The target is Coenzyme Q-binding protein COQ10 START domain-containing protein.

Target sequence: MNAFQPDTLIRNPQACQVETSVEVAADAAQVWALVGDFGGFNRFIPALERIEMTGEGVRSLRKKFFVDGQNLVVEQLNSRDDQAMHMTWTLIYNTLGIDNLWAAMRVEPLADNRCRATWTIIADHTDAHSPSGFRDFLQGFADEAMGNVQKMFA

Starting minibinder sequence: SEKAERVIEKLEEKVKELLPEADAAALAVVLRAALEKNGENPEELAEGLRRIMEHYPDWFPEELRRETEEAIEELERQ

Computed backbone of the complex, before any changes:
Amino acid sequence: MNAFQPDTLIRNPQACQVETSVEVAADAAQVWALVGDFGGFNRFIPALERIEMTGEGVRSLRKKFFVDGQNLVVEQLNSRDDQAMHMTWTLIYNTLGIDNLWAAMRVEPLADNRCRATWTIIADHTDAHSPSGFRDFLQGFADEAMGNVQKMFA
Amino acid sequence: SEKAERVIEKLEEKVKELLPEADAAALAVVLRAALEKNGENPEELAEGLRRIMEHYPDWFPEELRRETEEAIEELERQ
């Protein structure tokens, strides 16, 4: 049984794809220690109150509680490569009206103790939002998060 | 509610019985999340369970699907 393959959960790859890439003034490994911590996204995403982890490593689950007290999300880590500084995950439950979602975080070293951190999100569009509203919501969410990462190492 | 809690606890027992350990753990986390969100509204919890089954059919072999459908009926019973 292979219910958590990312490709089997995304039904409409044309529905919505957003990406945020920021240059960070820090060594790639230092940035990866932050953005590669599957259980630690609340450190750079203020909308998240706390994260509860179940398990460790690939197939571990994070339950993300939003500060609004109304919303929560459960996601499962699909793949992780600490040498490539790349991880991916899939949404498996949410209260936000999202149908399906897959995401990736990666960090790429640059010269002079800098790096590039990139968050990619692919999601099936839902009828809960207008098409432009859903894309703008996801893009704004990722932009704020990665902007925070950039500031934390400035 | 006590009814929603009992229904989800019973499903968790069946999930542990019927699925491989890793899949059972994932589904149990999802069932608890659904209970945390909708435990005070049995009709919404039942809807949530339906959506979980629709999105993850490989988690629900025939016996677990039947057990989950019975849980949904109990939640909707007035």

All structures and outcomes here are computed, so each verdict reflects a prediction of the complex and not a laboratory measurement.

The first trial changes Ala34→Ser in helix 2 of the binder, and predicted binding is weaker. In the starting design, which serves as the template, Ala34 rests against the target's Tyr93. With serine, the binder can no longer be placed with confidence. A hydroxyl may be unwelcome where a plain methyl group meets an aromatic ring, and the alanine stays.

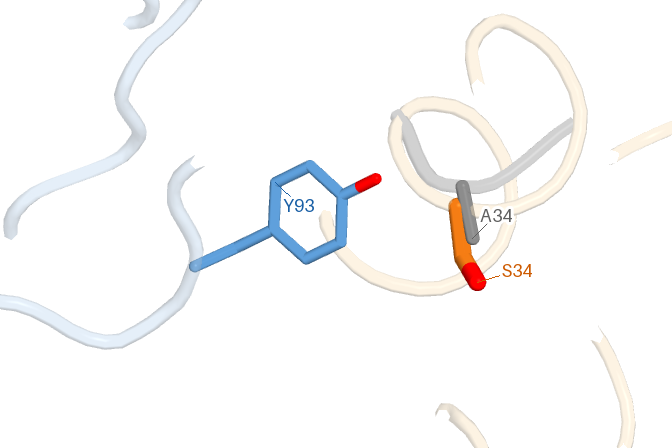
Binder Ala34→Ser beside target Tyr93, with the old side chain in gray, the new one in orange and the target in blue. These views use one predicted model apiece and draw its polar contacts as dashes; the text follows the consensus of the predictions, so the two can differ.

Asp58→Glu, in the binder loop after helix 3, is computed to be unfavorable and is not kept. Asp58 has no consistent partner on the target, and the glutamate variant gives no reliable bound arrangement. The charge is the same, and the contacts do not explain why an extra methylene should matter.

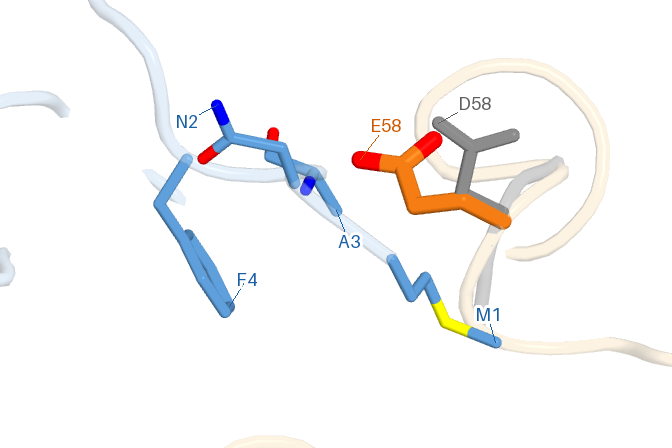
Binder Asp58→Glu, laid onto the template's pose, with target Met1, Asn2, Ala3 and Phe4.

Changing Glu36→Asp in helix 2 is expected to hurt. The template's glutamate forms a salt bridge with target Lys63, whereas the docking of the aspartate variant is uncertain. Aspartate keeps the negative charge but holds it one carbon closer to the backbone, which suggests that reach matters for this pairing.

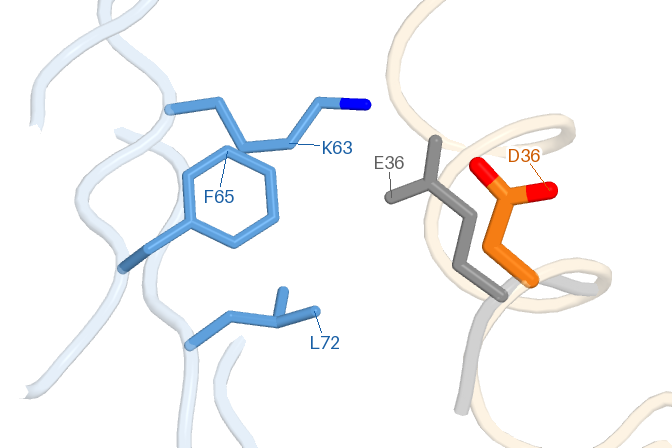
Binder Glu36→Asp with target Lys63, Phe65 and Leu72.

With Asp23→Glu, near the start of helix 2, the modelled interaction gets weaker. Binder Asp23 makes a salt bridge to target Arg59, and lengthening it leaves no trustworthy complex to inspect. The longer, more flexible side chain may present its carboxylate less well to the arginine. The template keeps its aspartate.

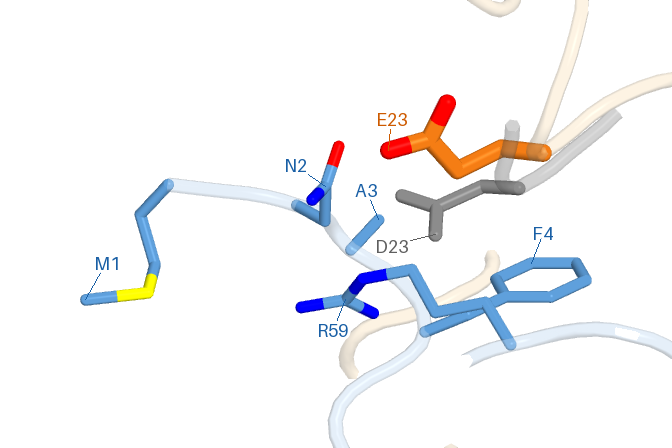
Binder Asp23→Glu with target Arg59 and the stretch from Met1 to Phe4.

His55→Asn, in helix 3, makes a much poorer predicted binder. The template's histidine hydrogen-bonds to target Asp99, while the variant has no well-defined position on the target. Asparagine can also donate a hydrogen bond, but it is shorter and cannot take on a positive charge, so it is plausibly a worse partner for that carboxylate.

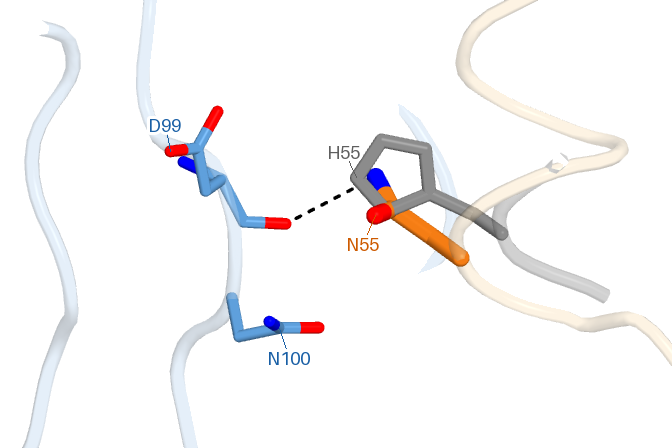
Binder His55→Asn with target Asp99 and Asn100.

The next trial, Ala26→Trp in helix 2, is computed to be strongly unfavorable. Binder Ala26 lies against Leu61, on a strand of the target, and with tryptophan the prediction finds no convincing fit. Both side chains are hydrophobic, so the likely trouble is size: an indole in place of a methyl could hold the helix away from the strand.

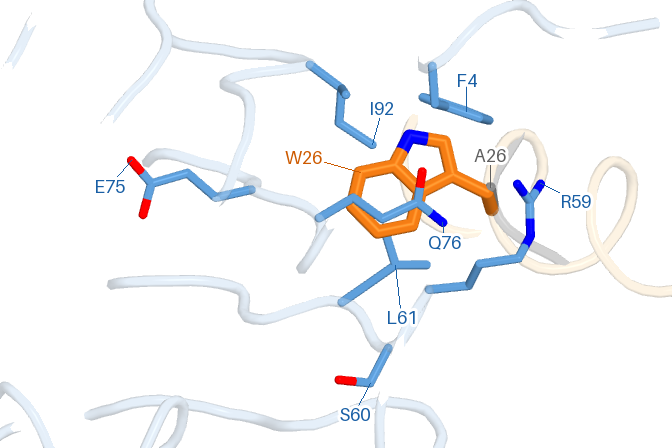
Binder Ala26→Trp, laid onto the template's pose, among target residues including Arg59, Leu61, Gln76 and Ile92.

For Pro61→Leu, in the binder loop beyond helix 3, predicted binding is far weaker. The proline makes no lasting contact with the target and the leucine variant cannot be docked reliably, so the contacts offer no explanation. Proline does restrict the backbone, and it may help to shape the loop that carries binder Tyr56 and Trp59.

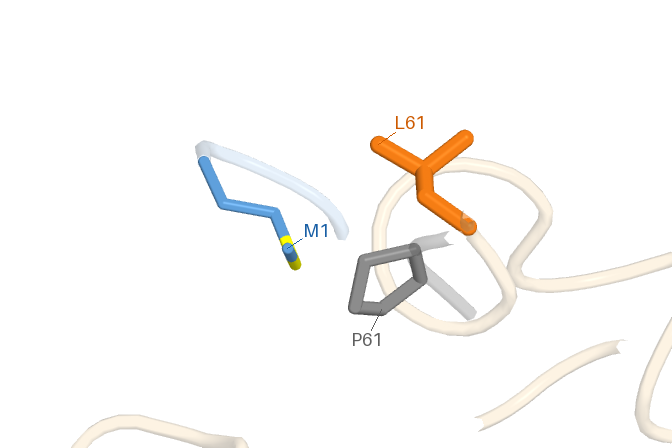
Binder Pro61→Leu, laid onto the template's pose, with target Met1.

Glu36→Val in helix 2 gives a poorer predicted binder. Valine cannot replace the salt bridge to target Lys63, and the variant's placement is unresolved. Taken with the aspartate result, this suggests that the position needs both a negative charge and enough length to deliver it. The starting design is still the template.

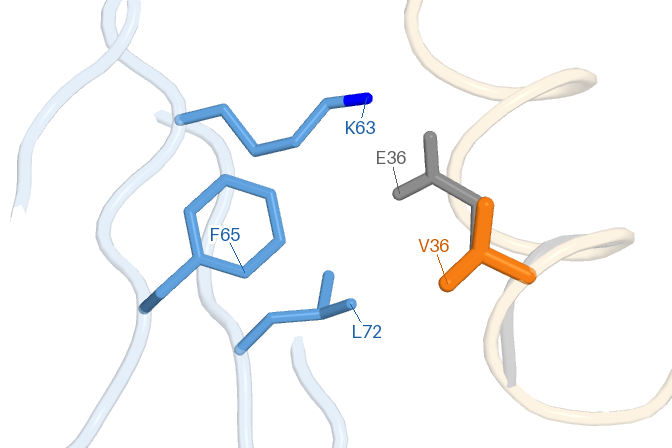
Binder Glu36→Val, laid onto the template's pose, with target Lys63, Phe65 and Leu72.

With Tyr56→His, in the loop just after helix 3, the modelled interaction gets much stronger. The binder's tyrosine hydrogen-bonds to the backbone of target Leu91 and Ile92 and leans on Ile92. Histidine keeps both interactions with Ile92 and gives up the bond to Leu91. The gain therefore comes with no added contact at this position; perhaps the smaller ring sits more comfortably against the strand backbone. This variant becomes the template.

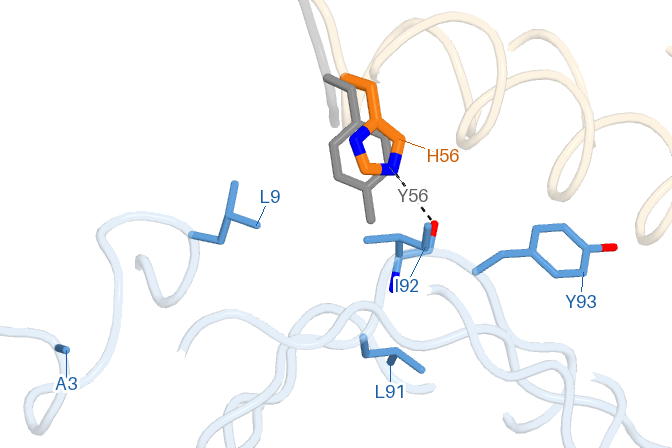
Binder Tyr56→His with target Ala3, Leu9, Leu91, Ile92 and Tyr93.

Val29→Gly, in helix 2 of the new template, is expected to hurt a great deal. The valine nestles among Thr54, Leu61 and Val74 on the target's strands, and without it no dependable complex emerges. Glycine removes the side chain that covers this largely nonpolar patch and also tends to loosen helices, and either effect could contribute.

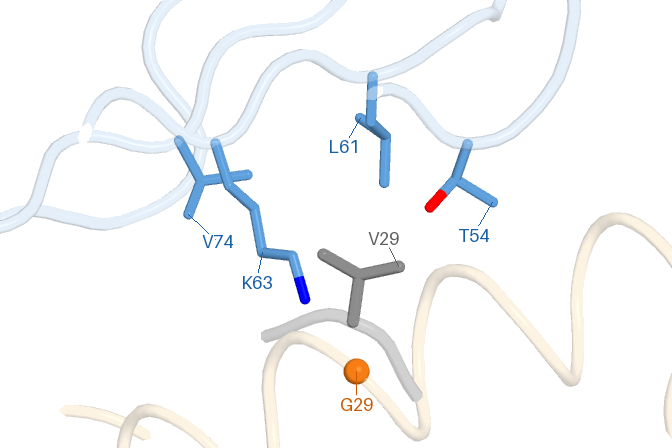
Binder Val29→Gly with target Thr54, Leu61, Lys63 and Val74.

In helix 3, Ile52→Val leaves predicted binding much weaker. Binder Ile52 presses against target Tyr93, and the valine variant has no clear binding mode. Only one carbon is lost, which suggests that the full length of isoleucine is needed to meet the ring or to support the binder's own packing around it.

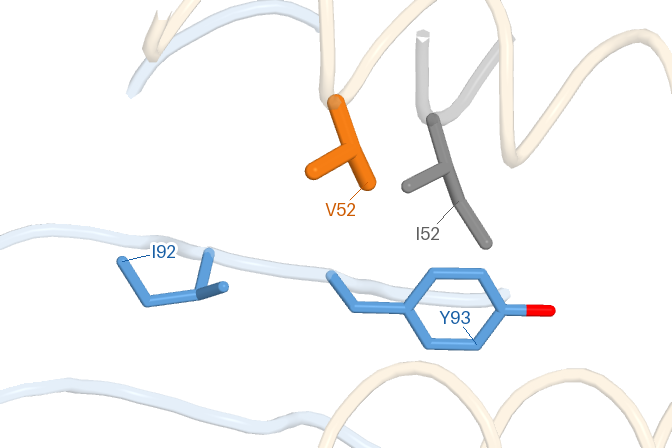
Binder Ile52→Val with target Ile92 and Tyr93.

Lys37→Tyr, toward the end of helix 2, is computed to be highly unfavorable. The template's lysine reaches into the target's loops, donating a hydrogen bond to the backbone of Gln70 and lying along Thr95. With tyrosine the binder's position becomes doubtful. A rigid ring probably cannot follow the path of a flexible chain tipped with an amine.

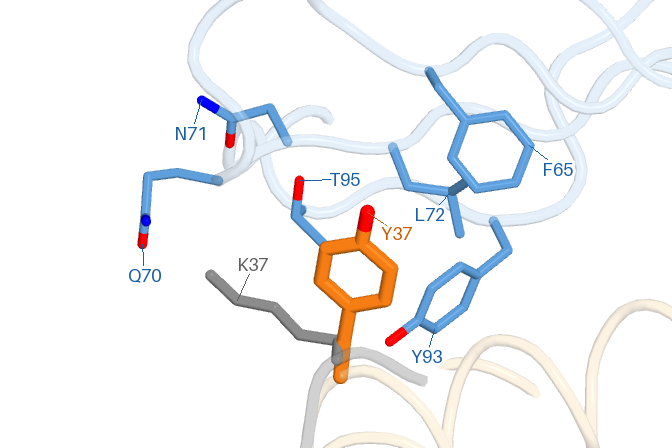
Binder Lys37→Tyr among target residues including Phe65, Gln70, Tyr93 and Thr95.

Changing Ala34→Leu in helix 2 yields a far poorer predicted binder. The alanine sits on target Tyr93, and although leucine is often a good partner for an aromatic ring, this variant is not placed with any certainty. Since a small polar replacement and a large nonpolar one both fare worse, the site seems to be a tight nonpolar space suited to a methyl group.

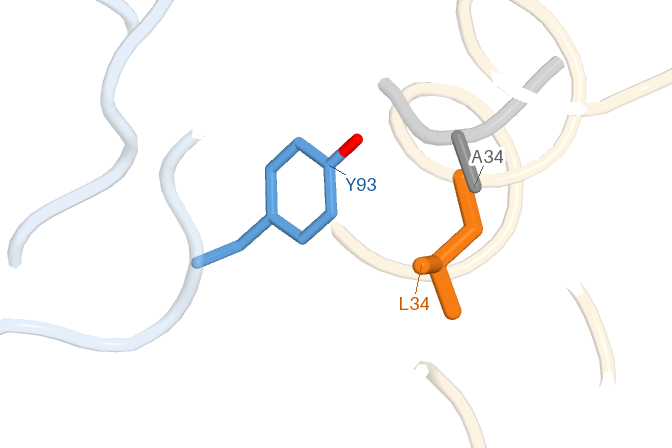
Binder Ala34→Leu beside target Tyr93.

After Asn38→Trp, at the end of helix 2, the modelled interaction gets much weaker. Binder Asn38 only grazes target Tyr93, and the tryptophan variant produces no credible docked structure. So slight a contact says little about the cause, though the bulky indole may crowd the tyrosine or disturb the end of the helix.

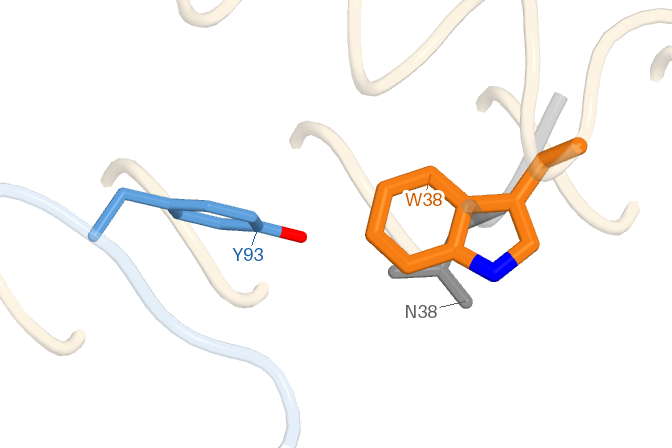
Binder Asn38→Trp beside target Tyr93.

Ala25→Ser in helix 2 leaves predicted binding essentially unchanged. The binder's alanine just brushes target Leu61, and serine makes similarly faint contact with Leu61 and Thr54. The position appears to lie at the rim of the interface, where a small hydroxyl costs little and earns little. The change is not carried forward.

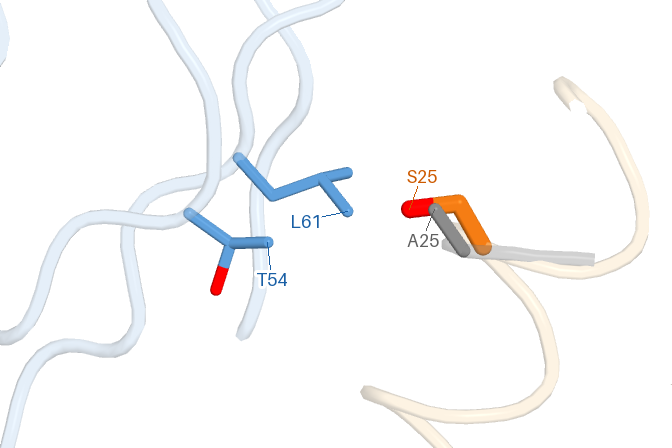
Binder Ala25→Ser with target Thr54 and Leu61.

His55→Lys in helix 3 is expected to help. Where the binder's histidine hydrogen-bonds to target Asp99, lysine forms a salt bridge with that residue and hydrogen-bonds both to its backbone and to target Asn100. A long side chain with a full positive charge seems well matched to this polar, acidic spot, which also fits the poor showing of the short, neutral asparagine. Lys55 joins His56 in the template.

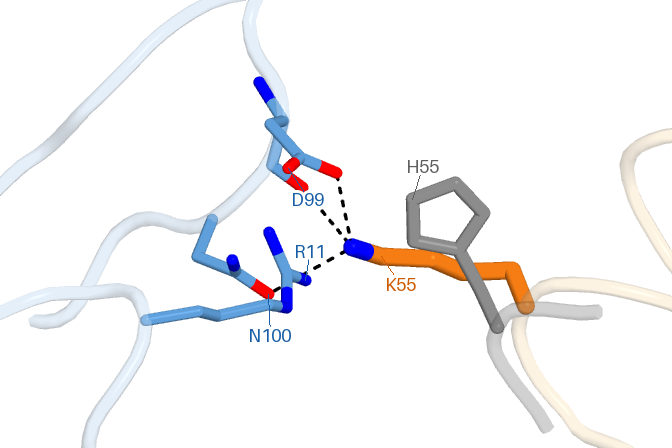
Binder His55→Lys with target Arg11, Asp99 and Asn100.

Asn38→Asp, in helix 2 of this template, is computed to be unfavorable. The asparagine's light touch on target Tyr93 disappears, and aspartate finds no regular partner. Elsewhere, binder Lys37 loses its hydrogen bond to the backbone of target Gln70, and binder His56 no longer packs against target Ile92. Together with the tryptophan result, this hints that Asn38 matters by keeping the surrounding structure in position, so asparagine is retained.

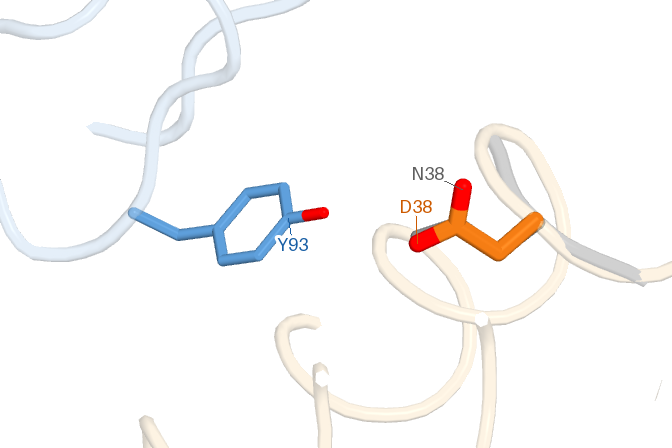
Binder Asn38→Asp beside target Tyr93.

With Glu36→Arg in helix 2, predicted binding is weaker. In the template, Glu36 pairs with target Lys63 and lies against Phe65, despite the like charge of target Glu52 nearby. Arginine merely skims target Tyr93, and the binder shifts. Its Glu21 and Ala25 now meet target Thr54 and its Asp23 hydrogen-bonds to target Gln76, but its Val29 leaves the patch of Thr54, Leu61 and Val74. As with aspartate and valine, the likely cost is the loss of a well-placed acid opposite Lys63.

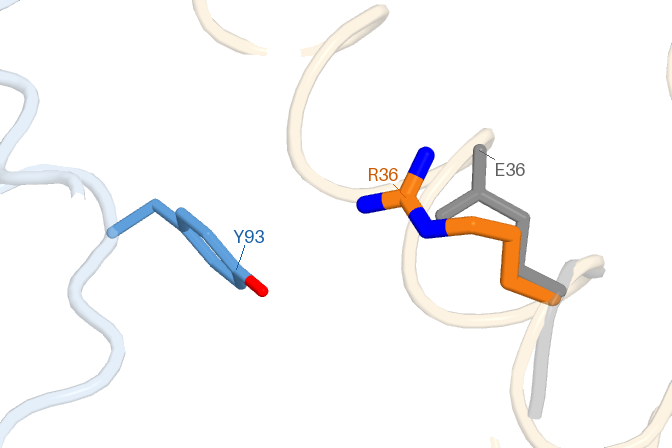
Binder Glu36→Arg with target Tyr93, the template binder laid onto the variant's pose.

Ala33→Gln in helix 2 makes a much poorer predicted binder. The alanine packs against target Tyr93, and glutamine keeps that packing and even adds a hydrogen bond to it. The binder moves, however: its Asp23 gains packing with target Arg59 and a hydrogen bond to Gln76, while its Val29 abandons target Thr54, Leu61 and Val74 for Tyr93. The longer side chain probably pushes the helix out of its seat, at a cost the new contacts do not repay. The template is unchanged.

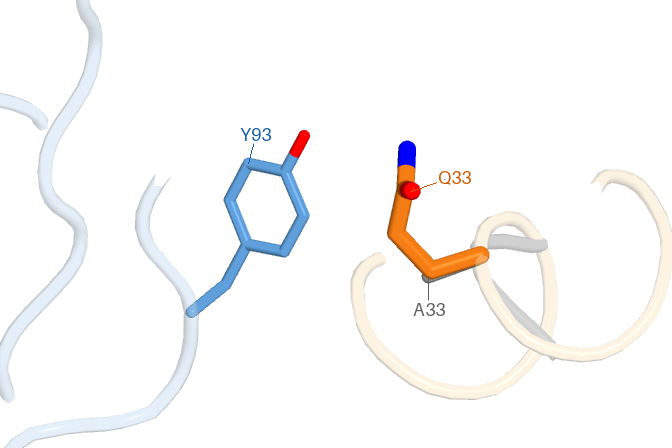
Binder Ala33→Gln with target Tyr93, the template binder laid onto the variant's pose.

The best design overall carries Tyr56→His and His55→Lys. It is a far better predicted binder than the starting design, and its interface is modelled with confidence.

Final sequence: SEKAERVIEKLEEKVKELLPEADAAALAVVLRAALEKNGENPEELAEGLRRIMEKHPDWFPEELRRETEEAIEELERQ

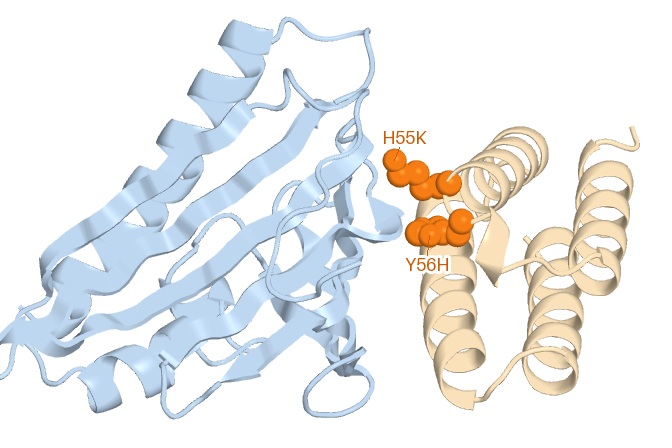
The whole final complex, with the target in pale blue, the binder in pale orange and the side chains that differ from the start as orange spheres.

What the predictions favor against this target is a close-fitting nonpolar center built from small and medium side chains. Target Tyr93 is surrounded by binder Val30, Ala33, Ala34 and Ile52, while target Ile92 meets binder Val30, His56 and Trp59. Alongside, binder Val29 covers target Thr54, Leu61 and Val74, with Ala26 also resting on Leu61. Among the variants tried, the preference is for alanine at binder positions 26, 33 and 34, valine at 29 and isoleucine at 52. Val30 and Trp59 are never varied, so their roles are inferred from contacts alone.

Around that center, the predictions favor polar side chains of the right length and charge. These are histidine at binder position 56 for the backbone of target Ile92, lysine at 55 for target Asp99 and Asn100, glutamate at 36 for target Lys63, and lysine at 37 for target Gln70 and Thr95. Aspartate is preferred to glutamate at binder position 23 in the starting design, although its salt bridge to target Arg59 is not among the final contacts.

The changes computed to be unfavorable show what to avoid: enlarging the packed alanines, trimming Val29 or Ile52, putting an aromatic ring at 37, and shortening, removing or reversing the acid at 36. Binder Asn38, Asp58 and Pro61 are also best left alone, because every replacement tried there weakens predicted binding even though they make little or no contact with the target.